The target is the Ecp2 effector protein domain-containing protein from Microthyrium microscopicum.

Target sequence: MQFFNVLSTILAAIGLAMATPLPASELVARNVTTALDDYPATCNNEKLDTGKMWLAWAHIHDHIGHPCALPAGDGTAQFAHEGGVFVSGRRWGNVNQVDCGDVAQAVWDITAGCGSRGGSKGATAGPNTIVVHVASHWV

Starting nanobody, numbered sequentially along the chain: QVQLQESGGGLVQAGGSLRLSCKASGITISDYDLTWYRQAPGKERELVALILPTGRAYTVDSVKGRFTISRDNVQNTVYLEMNNLKPEDTAVYYCNAEKYGDYENYWGQGTQVTVSS

Predicted complex (target, then binder):
């Protein structure tokens, strides 16, 4: 019952918690389930402006609690564009939308883990997610 | 023509404060993402702080609690308030304006900040 209050406090300090990882027990539990079905963070080999990557993240993060949806059909979502940095979403499995907070977290993880190379990662755990791409073009 | 002009840099002792200004002309900053970058000698230019048109501001961890970005849409100016300055903050500081969802992107010429120990 107290768990929700702790998570809300941690999430509310997003800008301050950029270097703060999730608790180890939550990571272990998610790793067991997610490692079997997830789309893991995968780095590209581009040379993106990391400042523009963070700016793109900030715009998506500003929409936490709102849906980040795929277009109908086989189209990709266009989540953010800053200078030469493009944040796209592709369908993985049976999914139509995720919370924009999940997209922002994927962009954060790609930027922190891959740096200027850009990359891709599933927005949520499991086989039905939006794969978020950070690249020099819409994907 | 669009110009961004930084000012307020200079030499300051460690623990001191400076306020940088970036005055824009040829654009109205209210619709722009505004960013401060810095570049130390021999290093790549790095993001320091950003502020969105919504007013939401972010700073990198290395300056969190010491630097504050703000904007004045009436004066068409973005600011970087720098407190408790350290020698590692020594750099040329640049402002950038980019219109969200567009390729429109402008840089200032930079202002030198030097923090002596």
């Amino acid at each position: 019952m107290q768990f929700f209050n702790v998570l809300s406090t941690i999430l509310a300090a997003i800008g301050l918690a950029m270097a703060t990882p999730l608790p180890a027990s939550e990571l272990v539990a998610r790793n067991v389930t997610t490692a079997l079905d997830d789309y893991p963070a995968t780095c590209n080999n581009e040379k993106l402006d990391t400042g523009k990557m963070w700016l793109a993240w900030a715009h998506i993060h500003d929409h936490i609690g709102h849906p980040c949806a795929l277009p109908a059909g086989d189209g990709t979502a266009q989540f953010a564009h800053e200078g030469g940095v493009f944040v796209s979403g592709r369908r993985w499995g049976n999914v139509n939308q995720v919370d924009c907070g999940d997209v922002a977290q994927a962009v954060w993880d790609i930027t922190a883990g891959c740096g200027s190379r850009g990359g891709s990662k599933g927005a949520t755990a499991g086989p039905n997610t939006i794969v978020v791409h950070v690249a020099s073009h819409w994907v | 023509q669009v110009q961004l002009q930084e000012s307020g840099g200079g030499l300051v002792q460690a623990g001191g404060s400076l306020r940088l200004s970036c005055k824009a002309s040829g654009i109205t900053i209210s619709d722009y993402d505004l960013t401060w970058y810095r570049q130390a000698p021999g290093k790549e230019r790095e993001l320091v702080a950003l502020i969105l048109p919504t007013g939401r501001a972010y700073t990198v961890d290395s300056v969190k609690g010491r630097f504050t970005i703000s904007r004045d849409n009436v004066q068409n100016t973005v600011y970087l308030e720098m407190n408790n300055l350290k020698p590692e903050d020594t750099a040329v500081y640049y402002c950038n304006a980019e219109k969200y969802g567009d390729y429109e992107n402008y840089w200032g010429q930079g202002t030198q900040v030097t923090v002596s120990s």

Every structure and every effect on binding described here is predicted by computer, and none is measured.

Q: What happens with N96W+E98H+N105Q in the binder's CDR3? Asn96 hydrogen-bonds to target Lys52, Glu98 forms a salt bridge with that lysine while lying against Glu82, and Asn105 only grazes Lys52.

A: The mutant is far inferior to the start by the score, and no reliable pose emerges. Crowding Lys52 with rings while removing its acidic partner may be the trouble, but no change can be blamed individually.

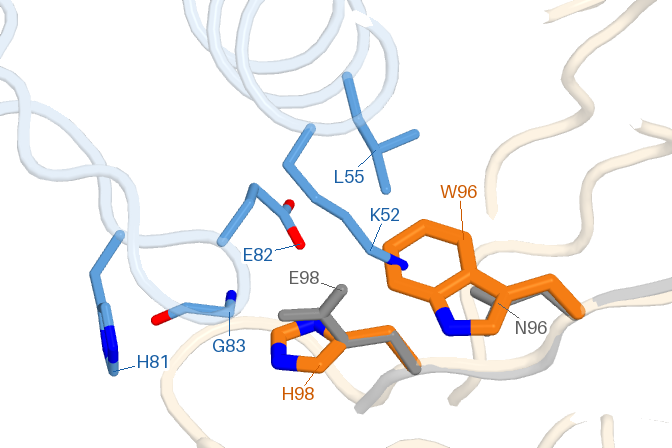
E98H and N96W are overlaid on the earlier pose near target Lys52 and Glu82, with old side chains gray, new ones orange and target residues blue. Each close-up shows one of several predicted models, with close polar atoms joined by dashes; a bond that most other predictions lack is treated as absent in the text.

Q: How does D33H+E98H fare? Binder Asp33, in CDR1, rests on target Leu55 and hydrogen-bonds to His59. Like Glu98, the partner of target Lys52, it lies near the similarly charged Glu82.

A: It underperforms badly in silico, and its placement on the target is uncertain. Any relief from repulsion may be outweighed by lost polar contacts or by the bulk of the histidines.

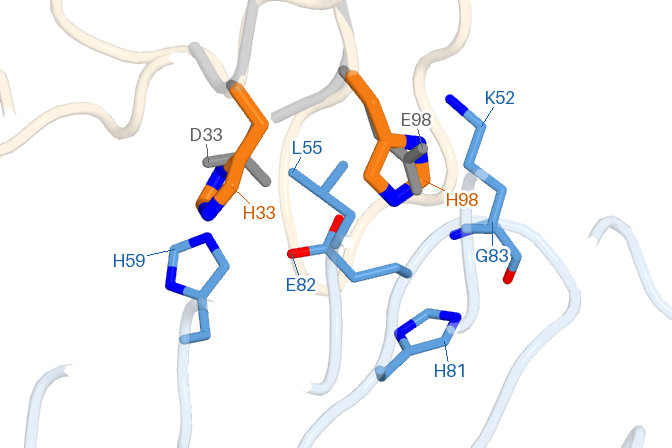
E98H and D33H are overlaid on the earlier pose beside target Lys52, Leu55, His59 and Glu82.

Q: What does Y58V do? Binder Tyr58, in CDR2, lies against Trp57 and Ala58 on a target helix and hydrogen-bonds to His61.

A: This mutant is expected to be a much weaker binder, and it finds no dependable pose. Valine is probably too short to cover the surface that the aromatic ring reaches.

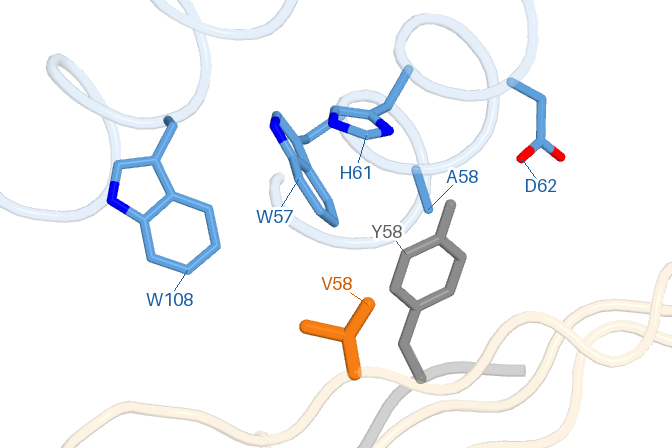
Y58V is shown with target Trp57, Ala58, His61 and Trp108.

Q: And D102P? Binder Asp102, in CDR3, merely brushes target His81 and Gly83.

A: It is far inferior by the score, with no trustworthy pose. Such faint contacts do not explain the loss. Proline restricts the backbone and may distort the loop, whose neighboring Gly101 hydrogen-bonds to the backbone of target His81.

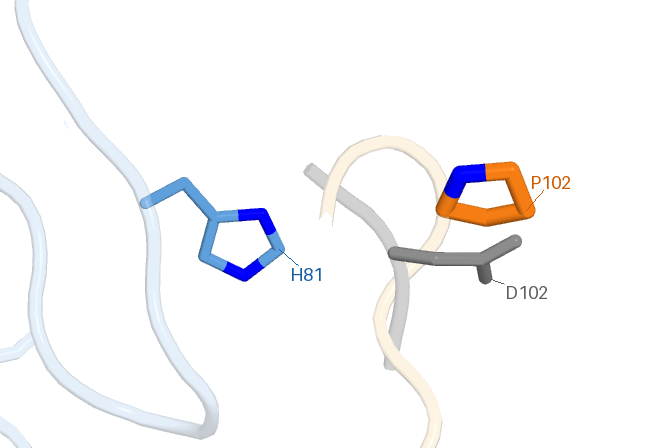
D102P is overlaid on the earlier pose next to target His81.

Q: What comes of N105E? Binder Asn105, in CDR3, makes only glancing contact with target Lys52.

A: The mutant outperforms the start in silico and becomes the best design so far. Glu105 forms a salt bridge with Lys52, probably because it supplies both reach and an opposite charge. That seems to outweigh losses nearby, including the hydrogen bond from binder Asn96 to the same lysine.

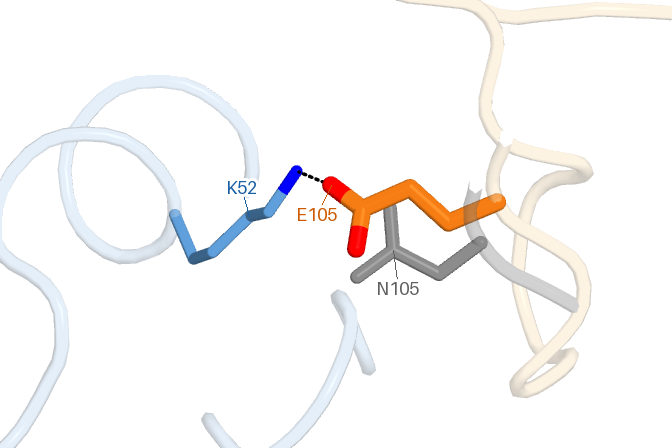
N105E is shown beside target Lys52.

Q: With Glu105 in place, how does D33P+E98L do? Binder Asp33 still contacts target Leu55 and His59, and Glu98 still pairs with Lys52.

A: A much weaker binder is expected, and the pose cannot be assigned with confidence. Neither new side chain can hydrogen-bond, and proline may also bend CDR1, though their effects cannot be separated.

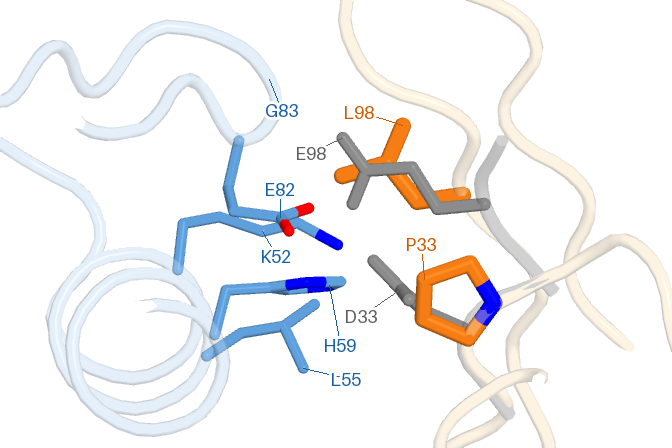
E98L and D33P are overlaid on the earlier pose near target Lys52, Leu55, His59 and Glu82.

Q: What about Y58F+G101H+Y103A? Binder Tyr58 contacts target Trp57 and Ala58 and hydrogen-bonds to His61. In CDR3, Gly101 makes a backbone hydrogen bond with target His81, while Tyr103 leans on His81 and Gly83.

A: This mutant is superior by the score, and all three changes carry forward. The pose shifts, bringing Phe58 against target Trp54, Trp57 and Trp108 and binder Thr35 against Leu55. His101 only skims target His81, and Ala103 has no lasting contact. Losing the hydroxyl may let the ring at 58 settle among the tryptophans, but the gain belongs to the set as a whole.

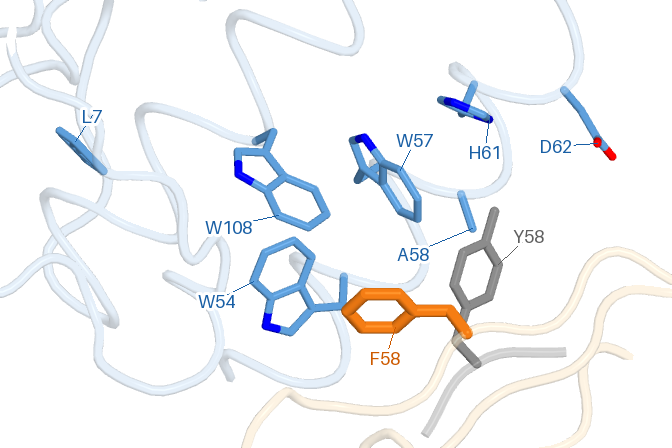
Y58F is shown with target Trp54, Trp57, His61 and Trp108.

Q: What follows from D33F+F58Y+D102S? Binder Asp33 hydrogen-bonds to target His59, Phe58 sits among the tryptophans, and Asp102 has no persistent contact.

A: The mutant falls far below the best design so far in silico and adopts a different pose. Phe33 lies on target Trp54, Leu55 and Ala58, Tyr58 trades Trp54 for a hydrogen bond to His61, and Ser102 grazes Lys52. The large ring at 33 may push the binder out of position, although that change is not isolated.

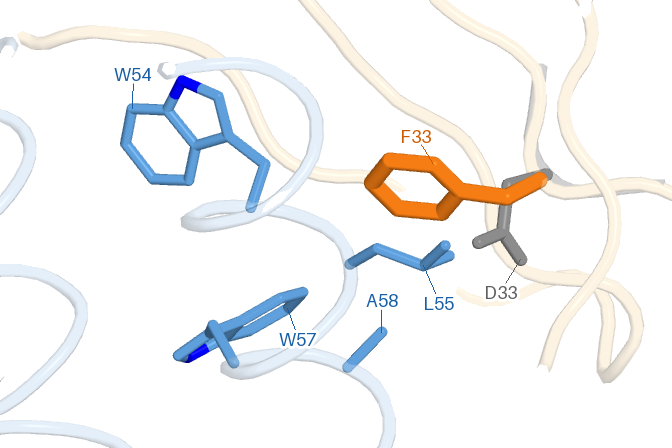
D33F is shown by target Trp54, Leu55 and Ala58, with the old binder laid onto the new pose.

Q: What is the effect of N96H? Binder Asn96 now makes only slight contact with target Lys52.

A: The mutant is about level by the score, so Asn96 stays. Histidine touches Lys52 just as lightly, suggesting that this position contributes little in this design.

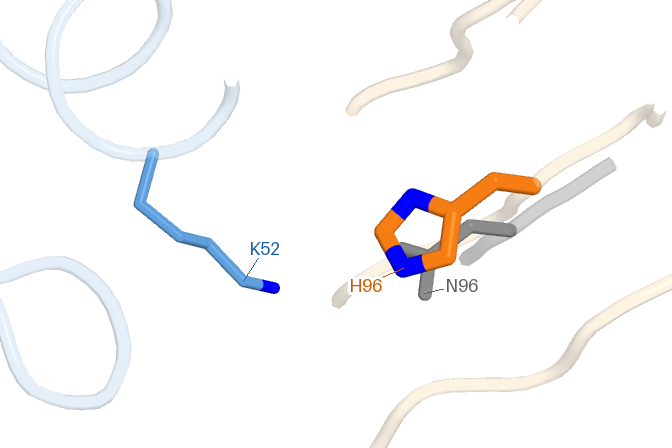
N96H is shown next to target Lys52.

Q: How does L52Y turn out? Binder Leu52, in CDR2, rests against target Ala58 and His59.

A: It is expected to bind much more weakly, and no convincing pose is found. Leucine probably fits closely against the helix, leaving too little room for tyrosine.

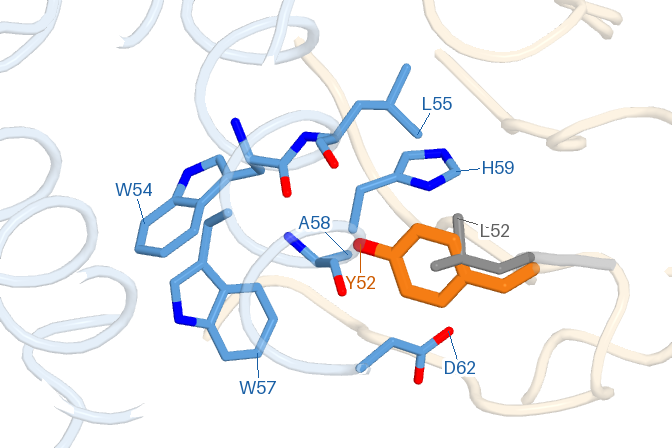
L52Y is overlaid on the earlier pose by target Ala58, His59 and Asp62.

Q: What does F58I bring? Binder Phe58 contacts target Trp54, Trp57 and Trp108.

A: The mutant underperforms by a wide margin in silico. Ile58 keeps Trp57 but loses Trp54 and Trp108. Together with the valine result, this suggests that the site needs a broad aromatic ring and that hydrophobicity alone is insufficient.

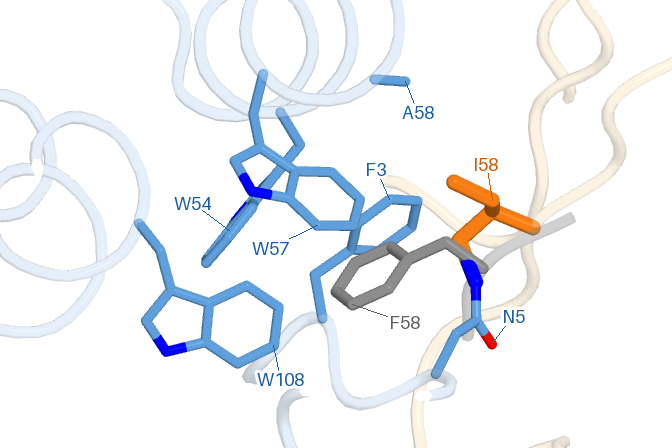
F58I is shown with target Trp54, Trp57 and Trp108.

Q: And L50M? Binder Leu50, in CDR2, nestles against target Trp54, Leu55 and Ala58.

A: By the score, it is far inferior. Methionine reaches the same residues, but binder Phe58 loses Trp54 and Trp108. The longer, unbranched side chain may dislodge that neighboring ring, so even a conservative change can be costly.

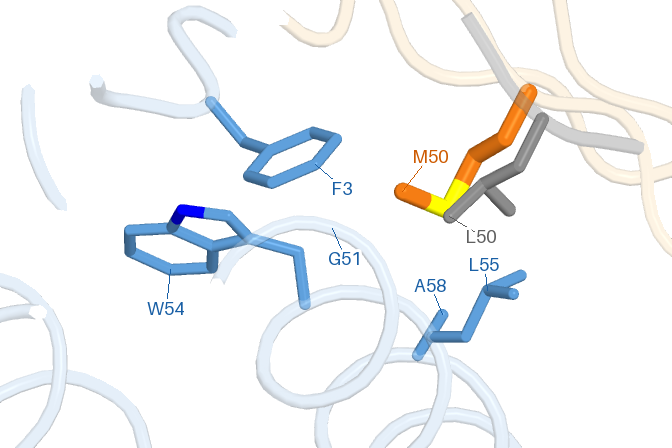
L50M is shown against target Trp54, Leu55 and Ala58.

Q: What happens with E98Q? Binder Glu98 forms a salt bridge with target Lys52 but sits near the negative charge of Glu82.

A: The mutant is expected to be a stronger binder and becomes the best design so far. Gln98 hydrogen-bonds to Lys52 and lies against Leu55 and Glu82, while binder Asn96 regains its bond to Lys52. The amide probably removes the repulsion while keeping glutamate's shape and polarity. Histidine and leucine would also remove the charge, but they differ in shape and appear only alongside other changes.

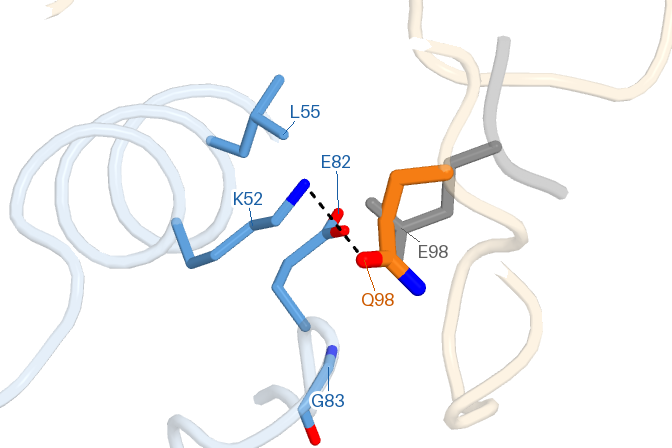
E98Q is shown with target Lys52, Leu55 and Glu82.

Q: How does A57S+Y100D fare? Binder Ala57, in CDR2, has no regular contact with the target, whereas Tyr100, in CDR3, lies on target His59, Ala80 and Glu82.

A: It outperforms the best design so far in silico, and both changes are kept. Neither new residue holds a contact, so the cause is unclear. Elsewhere, binder Gln98 gains a hydrogen bond to target Glu82, and binder Leu50 and Thr54 settle onto target Ala58 and Asp62, while Tyr37 and Asn96 lose hydrogen bonds. The binder may simply seat itself better.

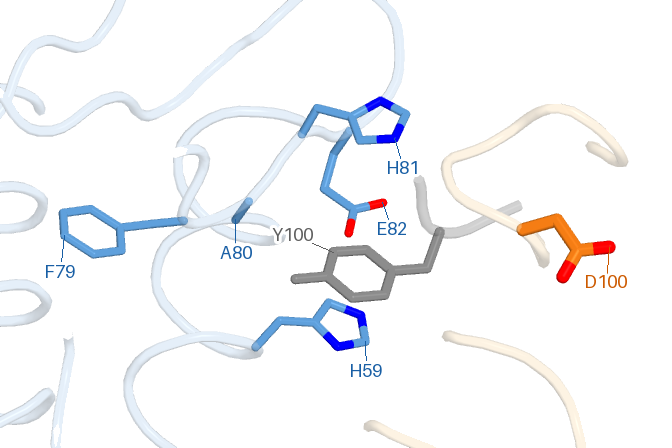
Y100D is shown near target His59, Ala80 and Glu82.

Q: What does L52P do? Binder Leu52 still rests on target Ala58 and His59.

A: The mutant is inferior by the score and is set aside. Pro52 only brushes target Asp62, and binder Arg56 loses its salt bridge to Asp62 and its hydrogen bond to His61. Proline probably underfills the site and alters the loop. Since tyrosine also does worse, leucine's size and shape appear well matched here.

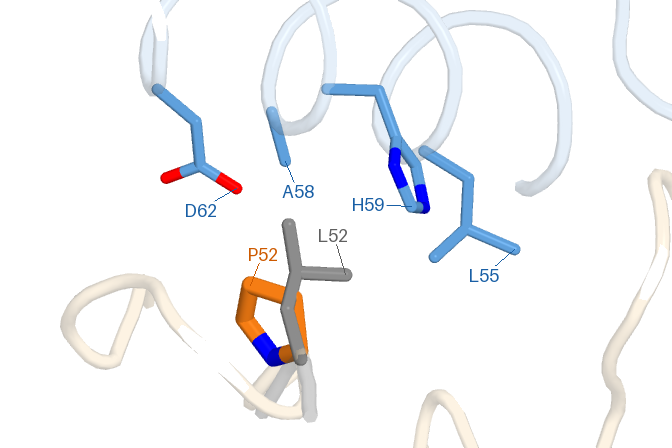
L52P is shown with target Ala58, His59 and Asp62.

The best design overall carries A57S+Y58F+E98Q+Y100D+G101H+Y103A+N105E. It is far superior to the start by the score, and its interface is predicted with confidence.

Its sequence is: QVQLQESGGGLVQAGGSLRLSCKASGITISDYDLTWYRQAPGKERELVALILPTGRSFTVDSVKGRFTISRDNVQNTVYLEMNNLKPEDTAVYYCNAQKDHDAEEYWGQGTQVTVSS

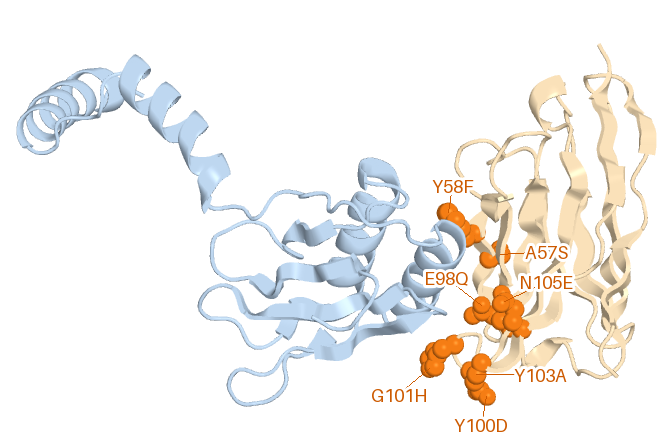
The final complex is shown with the target pale blue, the binder pale orange and the side chains that differ from the start as orange spheres.

The predictions favor a closely fitted hydrophobic patch against the target's helical face. Binder position 58 wants an aromatic ring, with phenylalanine reaching target Trp54, Trp57 and Trp108 in the best design. Leucines at binder positions 50 and 52 cover target Trp54, Leu55, Ala58 and His59. Around this patch, binder Asp33 hydrogen-bonds to target His59, and binder Thr54 and Arg56 engage target Asp62.

Near target Lys52, the predictions favor charge placed with care. Glutamate suits binder position 105, where it pairs with the lysine, as Asp102 also does in the best design. Position 98, between target Lys52 and Glu82, prefers a neutral glutamine that can hydrogen-bond to both. Binder His101 contacts the backbone at target His81 and Gly83, and the tyrosines at 100 and 103 appear dispensable.

The changes to avoid, as modelled, are valine or isoleucine at binder position 58, methionine at 50, tyrosine or proline at 52, and proline at 102. Replacing Asp33 also looks risky, although every mutant that does so carries other changes too.